# Nanobody substitutions against a bacterial thioesterase

A glutamate on a helix near the C-terminus of this bacterial thioesterase stands out in the binding site, meeting both CDR1 and CDR2 of the starting nanobody. The site also takes in another helical stretch and its adjoining loop.

Target sequence: MQKIFFDLEIYSYQIDFIGHVNNAVYINWMEIGRTKLLEAVGMPTHEIFKQGFAPVLIQTSITYKSPLYLGERVQVESWLSELRNASATLQFRFYNPKKALAAEGVQKGLFVDTQTMRPKRLTPEERALFNSYLDQSV

Starting binder: QVQLVESGGGLVQAEGSLRLSCLVSGDVSKIYAMGWYRQAPGKQREFVARIFSSGRTYYADSVRGRFTISKDNSKKTLYLQMGSLQPEDTAVYYCRLVSKRSYWGQGTQVTVSS

Predicted structure:
């Protein structure tokens, strides 16, 4: 199983008045991770509607374990923990510069037909695009 | 062992044409899709085209109408016919095969001179 890895810089506008990365910033970071995963499987987000289906989010969960600060870099890893016929679950881990786990994120998405906006069941061929990033541990 | 070997790259002038090939060797239990990606120096690898086992195709906007992906199952070969080539098409082109996992070729260089 492969994971998406990327680094992020922390900018001053992301810091709340007590000196920590604002809790909502993590949602933006998860969108970056989703974009990178979609690009990696050959579904670039700027072209996704032309492929006839698109992912939409139905749930986000975040656990904040320790704060992140201005001047730090964040290392992110992301993968799929579940892939169903019409839905997927993404996992995110955010590491501080000491490689300690600062936060975890989980997002559940649904695939929709871009013309009807109704749920779309992926074909086996379409699901296979994601296989490399799917954790199949029991 | 599954191997993908790209060929057909080279130097071509703008508005020219090239045909890339990707030969699949080894045993693959089920092929769901094959595709082409490219990476220019200093840039991330980007999607170019995909063909599913069903024959359904998709193209990046930057190549739609100029490139054609096709396959010959009897020869275990994927093709990319590239027409109306421009300098921005210059990149290393990689073949991808999607099965239980993805396999990648080592790439073939395409250089389009102005």
């Amino acid at each position: 199983m492969q994971k998406i890895f990327f680094d992020l810089e922390i900018y001053s506008y992301q810091i709340d008045f007590i000196g920590h990365v604002n809790n909502a910033v993590y949602i933006n970071w998860m969108e970056i991770g989703r974009t990178k995963l979609l690009e990696a499987v050959g579904m670039p987000t700027h072209e996704i509607f032309k492929q006839g289906f698109a992912p939409v989010l139905i749930q986000t969960s975040i656990t904040y374990k320790s704060p992140l600060y201005l001047g730090e870099r964040v290392q992110v890893e992301s993968w799929l923990s579940e892939l169903r016929n019409a839905s997927a679950t993404l996992q995110f881990r955010f590491y501080n510069p000491k490689k300690a786990l600062a936060a975890e994120g989980v997002q559940k998405g649904l695939f929709v037909d871009t013309q009807t906006m109704r749920p779309k069941r992926l074909t086996p061929e379409e699901r296979a695009l994601f296989n490399s990033y799917l954790d199949q541990s029991v | 062992q599954v191997q993908l070997v790209e060929s057909g790259g080279g130097l071509v002038q703008a508005e020219g044409s090239l045909r890339l090939s990707c030969l699949v060797s080894g045993d693959v239990s089920k092929i769901y899709a094959m595709g082409w990606y490219r990476q220019a120096p200093g840039k991330q690898r980007e999607f170019v085209a995909r063909i599913f086992s069903s024959g359904r195709t998709y193209y990046a906007d930057s190549v739609r109408g100029r490139f054609t992906i096709s396959k010959d199952n009897s020869k275990k070969t994927l093709y990319l016919q590239m027409g109306s080539l421009q300098p921005e098409d210059t990149a290393v082109y990689y073949c991808r095969l999607v099965s239980k996992r993805s396999y990648w070729g080592q790439g073939t260089q395409v250089t389009v001179s102005s």

All structures and binding outcomes here come from evaluating computer-generated interfaces, not from measurement. Numbering is sequential along each chain and follows no antibody scheme. Each design modifies the reference, meaning the best binder so far.

## 1. S54V and R96H

Binder Ser54 (CDR2) hydrogen-bonds to target Glu125, and binder Arg96 (CDR3) to the backbone of target Val41 and Leu129. The S54V/R96H variant is predicted to be far less able to bind. No reliable pose emerges. Valine lacks the hydroxyl and histidine lacks arginine's reach, so either could be responsible.

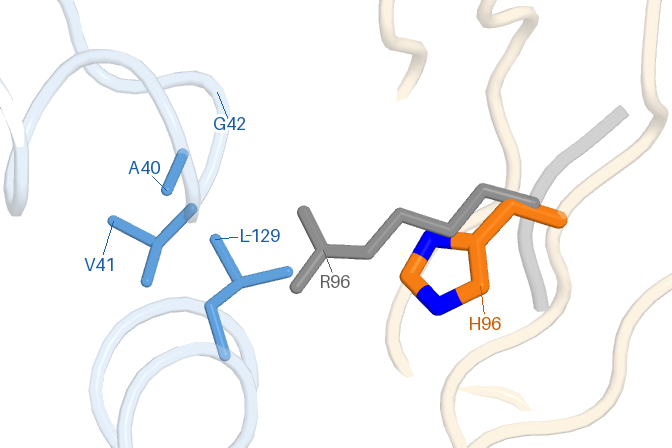
R96H near Ala40, Val41, Gly42 and Leu129, with the old side chain gray, the new one orange and target residues blue. Dashes in these pictures mark polar contacts in a single prediction; a bond that most other predictions lack is treated as absent in the text.

## 2. R56P

Binder Arg56 (CDR2) forms a salt bridge with target Glu126. The computed verdict on R56P is an equivalent binder, so the reference stays. Pro56 makes no lasting contact, and binder Arg50 loses its hydrogen bond to target Gln51. A new salt bridge from binder Arg64 to target Glu47 may compensate.

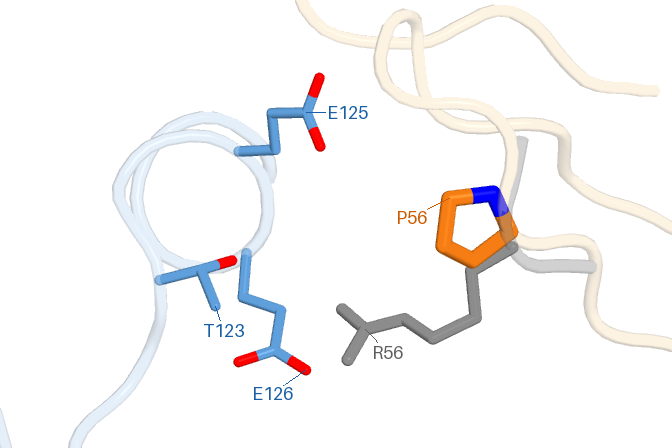
R56P near target Thr123, Glu125 and Glu126.

## 3. S54R

Binder Ser54 hydrogen-bonds to target Glu125 through both backbone and side chain. Put simply, S54R is expected to make the binder stick less tightly. Arg54 forms a salt bridge with Glu125 instead, and Arg64 gains one with target Glu47, but binder Arg50 and Ser102 lose hydrogen bonds to target Gln51 and Ser132. A compact hydroxyl seems to suit this spot better than a long, charged side chain.

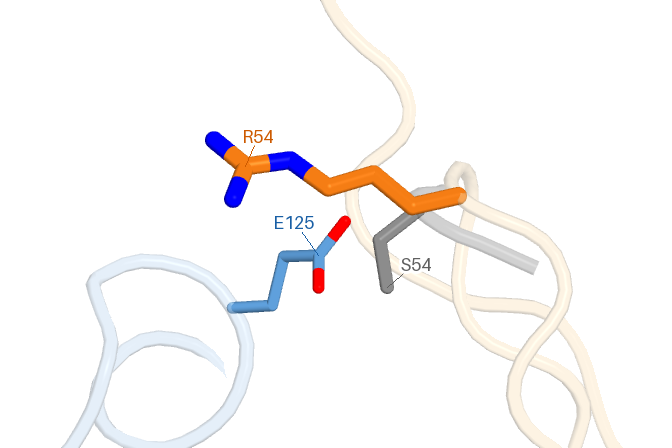
S54R beside target Glu125.

## 4. R56S

Serine replaces binder Arg56, the salt-bridge partner of target Glu126. R56S probably leaves the binder holding less tightly, according to the prediction. Ser56 finds no stable partner, binder Tyr32 leaves target Pro124, and the Arg50 bond to target Gln51 disappears. Proline also gives up the salt bridge, so the difference may lie in its stiffer backbone.

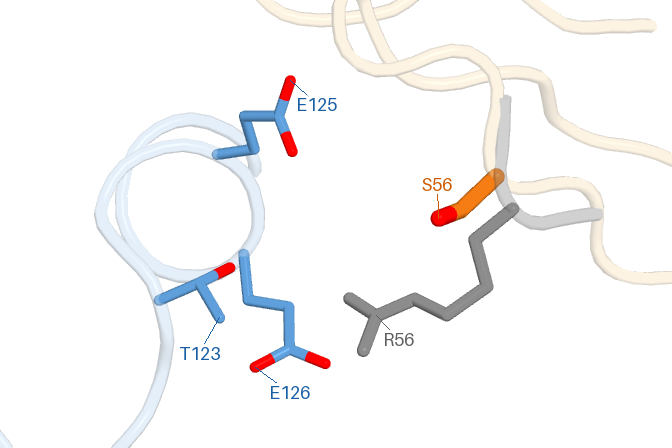
R56S near target Thr123, Glu125 and Glu126.

## 5. Y32H

Binder Tyr32 (CDR1) rests against target Pro124, Glu125 and Ala128. Set against the reference, the Y32H variant is predicted to bind far more weakly. It cannot be placed with confidence. Histidine's smaller, more polar ring probably covers this helical surface poorly.

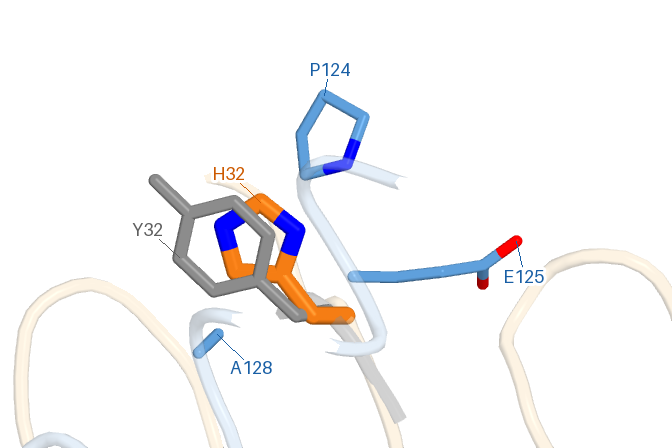
Y32H beside target Pro124, Glu125 and Ala128.

## 6. V98R

Binder Val98 (CDR3) sits against target Ala128 and Leu129. Once V98R is made, the binder is expected to grip far more loosely than the reference. The modelled pose is unreliable. Arginine likely brings too much bulk and charge to a nonpolar patch.

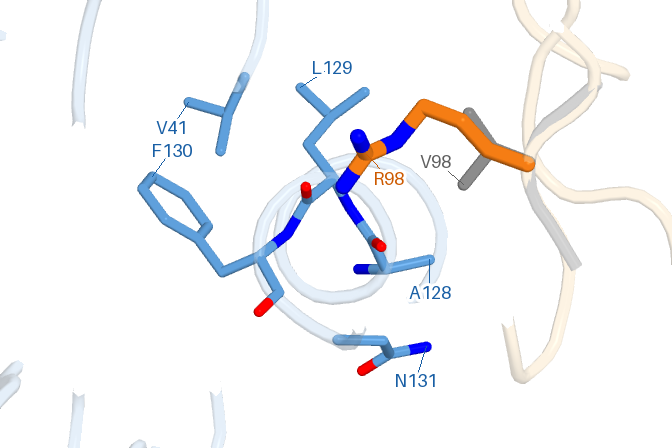
V98R laid onto the earlier design's pose, near target Val41, Ala128, Leu129 and Asn131.

## 7. R96K

Binder Arg96 donates hydrogen bonds to the backbone of target Val41 and Leu129. The R96K variant is predicted to be better able to bind, and it becomes the reference. Lys96 bonds to the backbone of target Ala40 instead. Its slimmer, still positive tip may fit the end of that helix more easily, though the contacts alone do not explain the gain.

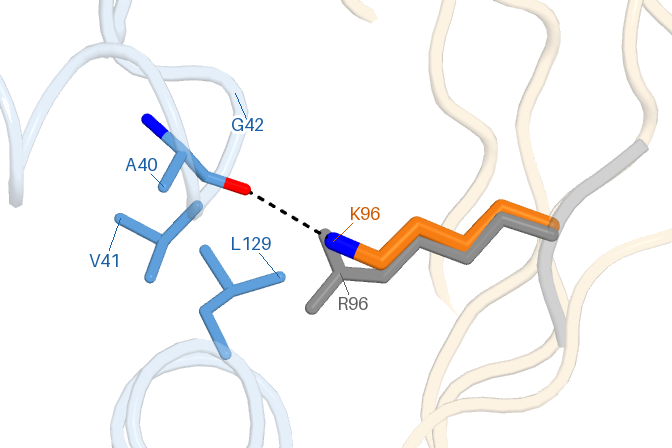
R96K near target Ala40, Val41, Gly42 and Leu129.

## 8. A33E and R101K

Binder Ala33 (CDR1) only grazes target Leu129, and binder Arg101 (CDR3) just brushes target Ser132. The computed verdict on A33E with R101K is a severely impaired binder. No dependable pose is found. A larger, charged side chain beside leucine is a plausible cause, but the two effects cannot be separated.

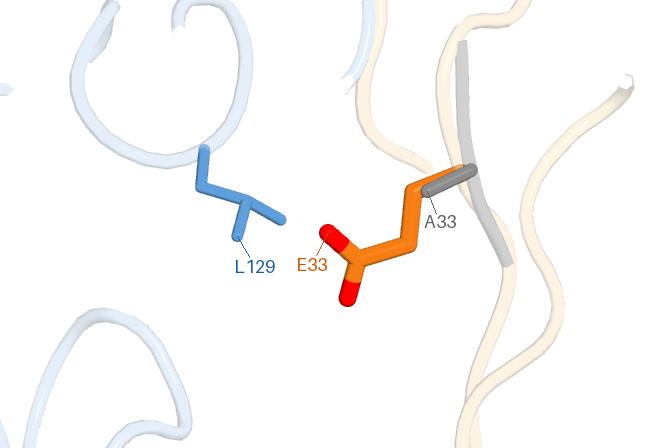
A33E laid onto the earlier design's pose, beside target Leu129.

## 9. R50Y and S99Q

Binder Arg50 (CDR2) hydrogen-bonds to target Gln51 and the Gly42 backbone, and leans on Leu129. Binder Ser99 (CDR3) bonds through its backbone to target Asn131. Put simply, R50Y with S99Q is predicted to make the binder stick far less tightly. Its placement is uncertain. A rigid ring may crowd the target's Gly42 loop, although glutamine could also disturb CDR3.

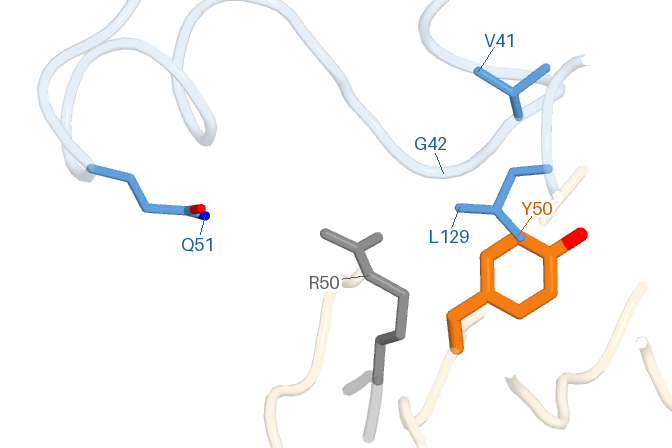
R50Y near target Val41, Gly42, Gln51 and Leu129.

## 10. Y32R and R56K

Binder Tyr32 covers target Pro124, Glu125 and Ala128. In the current reference, binder Arg56 forms salt bridges with target Glu125 and Glu126, close to the like-charged Lys120. Y32R with R56K probably leaves binding far weaker, as modelled. Arg32 keeps only Ala128, and Lys56 makes no persistent contact. Binder Arg50, Ser53 and Tyr58 also lose contacts with target Gln51, Glu125 and Lys50, respectively. Design 5 makes the missing tyrosine a suspect, but R56K may contribute.

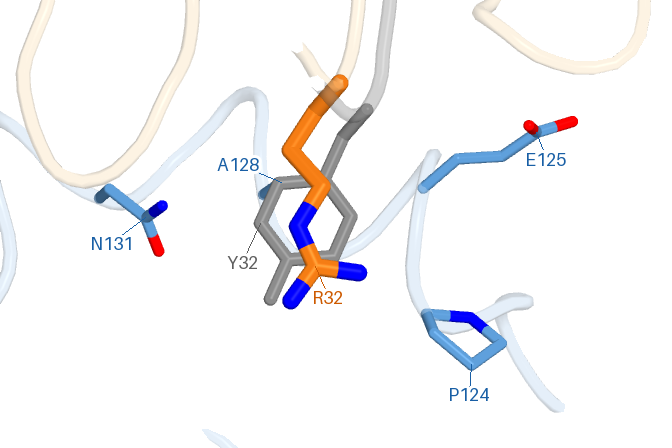
Y32R near target Pro124, Glu125, Ala128 and Asn131.

## 11. A33Y

Binder Ala33 lies in light contact with target Leu129. Compared with the reference, the A33Y variant is computed to bind far more weakly. It yields no trustworthy pose. Together with design 8, this suggests that the light contact leaves little spare room.

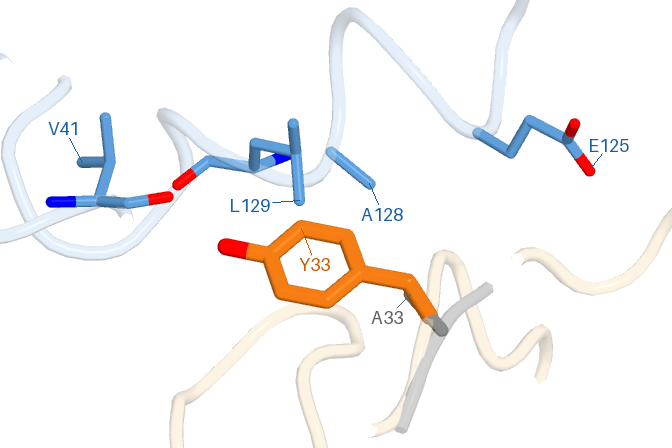
A33Y laid onto the earlier design's pose, near target Val41, Glu125, Ala128 and Leu129.

## 12. Y32N

Asparagine replaces binder Tyr32, which spans target Pro124, Glu125 and Ala128. With Y32N made, the binder is expected to grip far more loosely than the reference. Asn32 retains only Ala128. Binder Ser53 and the Ser54 backbone lose hydrogen bonds to Glu125, and Arg50 loses its bond to target Gln51. Given the histidine and arginine variants too, tyrosine's broad ring appears to seat both CDR1 and CDR2 on this helix.

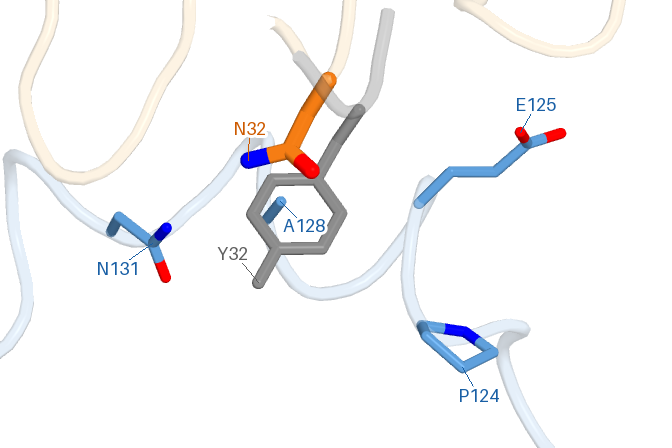
Y32N near target Pro124, Glu125, Ala128 and Asn131.

## 13. R50N and R56P

Binder Arg50 contacts target Gly42, Gln51 and Leu129, while binder Arg56 pairs with target Glu125 and Glu126. The R50N/R56P variant is predicted to be better able to bind, and it becomes the reference. Asn50 simply rests on Gly42, and Pro56 has no regular partner.

The binder's framework gains contacts: Tyr37 meets target Ala40, Phe47 meets target Glu39, and Gln44 hydrogen-bonds to the target Phe5 backbone. Meanwhile binder Ser53 and the Asp61 backbone lose hydrogen bonds to target Glu125 and Glu47, and Tyr58 leaves target Lys50. A shorter residue at position 50 may let the framework settle closer. R56P alone was neutral on an earlier reference, but R50N is never tested alone, so the credit belongs to the pair.

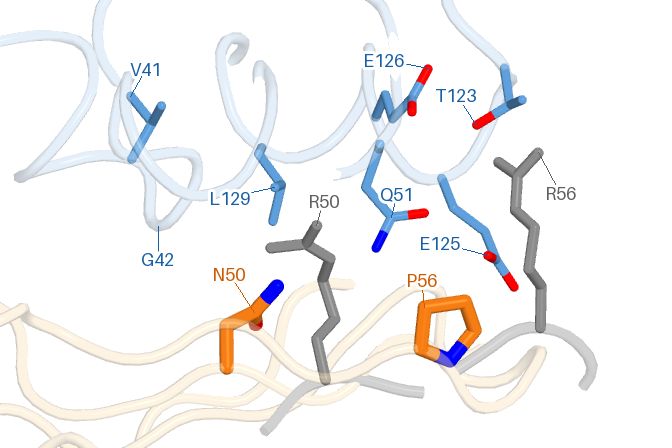
R50N and R56P near target Gly42, Gln51, Glu125, Glu126 and Leu129.

## 14. F52M and S53T

In CDR2, binder Phe52 lies against target Glu125, Glu126 and Leu129, and Ser53 now only skims Glu125. The computed verdict on F52M with S53T is an equivalent binder, and neither substitution is kept. Both new residues retain those contacts, and Asn50 gains a hydrogen bond to the target Gly42 backbone. Methionine apparently supplies enough nonpolar surface without a ring.

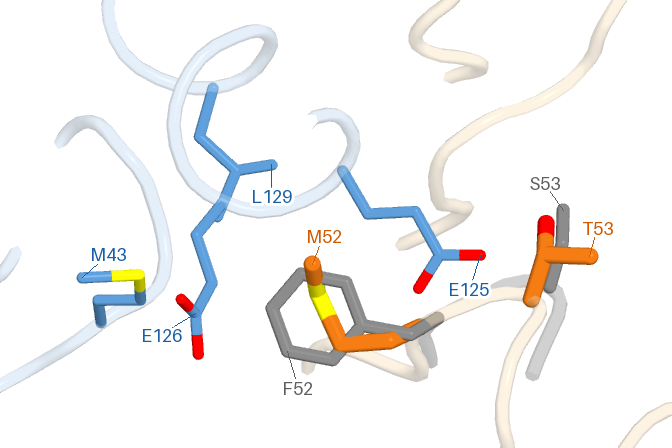
F52M and S53T near target Met43, Glu125, Glu126 and Leu129.

## 15. Y58F

Binder Tyr58 (CDR2) now nestles among target Met43, Pro44, Glu47, Ile48 and Gln51. Put simply, Y58F is expected to make the binder stick about as well as before, so the reference stays. Phe58 touches the same residues, suggesting that the ring matters more than the hydroxyl.

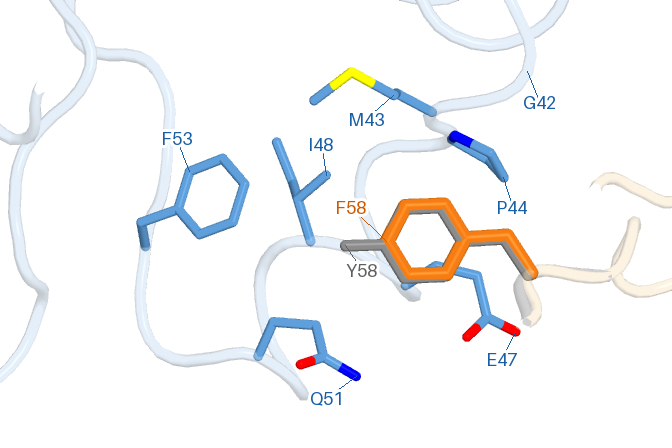
Y58F among target Met43, Pro44, Glu47, Ile48 and Gln51.

## The final binder

Design 13 is the best overall, carrying R50N, R56P and R96K. It is predicted to bind far better than the start, with a confidently modelled interface.

Final sequence: QVQLVESGGGLVQAEGSLRLSCLVSGDVSKIYAMGWYRQAPGKQREFVANIFSSGPTYYADSVRGRFTISKDNSKKTLYLQMGSLQPEDTAVYYCKLVSKRSYWGQGTQVTVSS

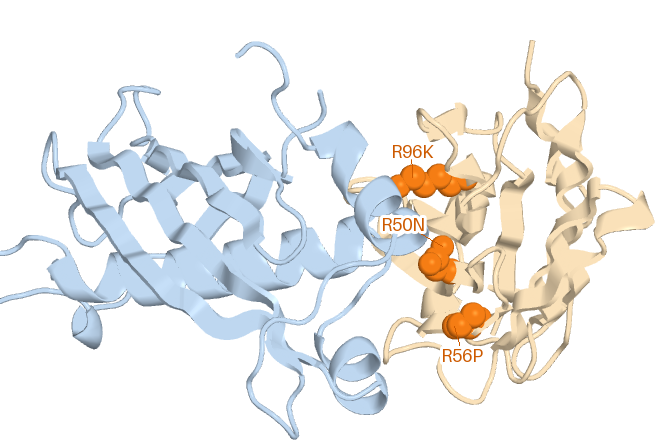
The final complex, with the target pale blue, the binder pale orange and side chains that differ from the start as orange spheres.

## What this target wants

On the target helix bearing Glu125 and Leu129, the predictions favor a binder with tyrosine at position 32, a small residue at 33, serine at 54 and a compact nonpolar side chain at 98. Position 52 accepts phenylalanine or, alongside S53T, methionine.

Around the target's Gly42 loop, they favor an aromatic ring at binder position 58, lysine over arginine at 96, and Asn50 paired with Pro56. Binder Tyr37, Gln44, Phe47, Tyr59, Asp61 and Arg64 complete this side of the modelled interface, though none is varied.

The predictions argue against replacing Tyr32, enlarging Ala33, putting serine at 56, or putting arginine at 54 or 98. Despite the target's glutamates, fit appears to count for more than added positive charge.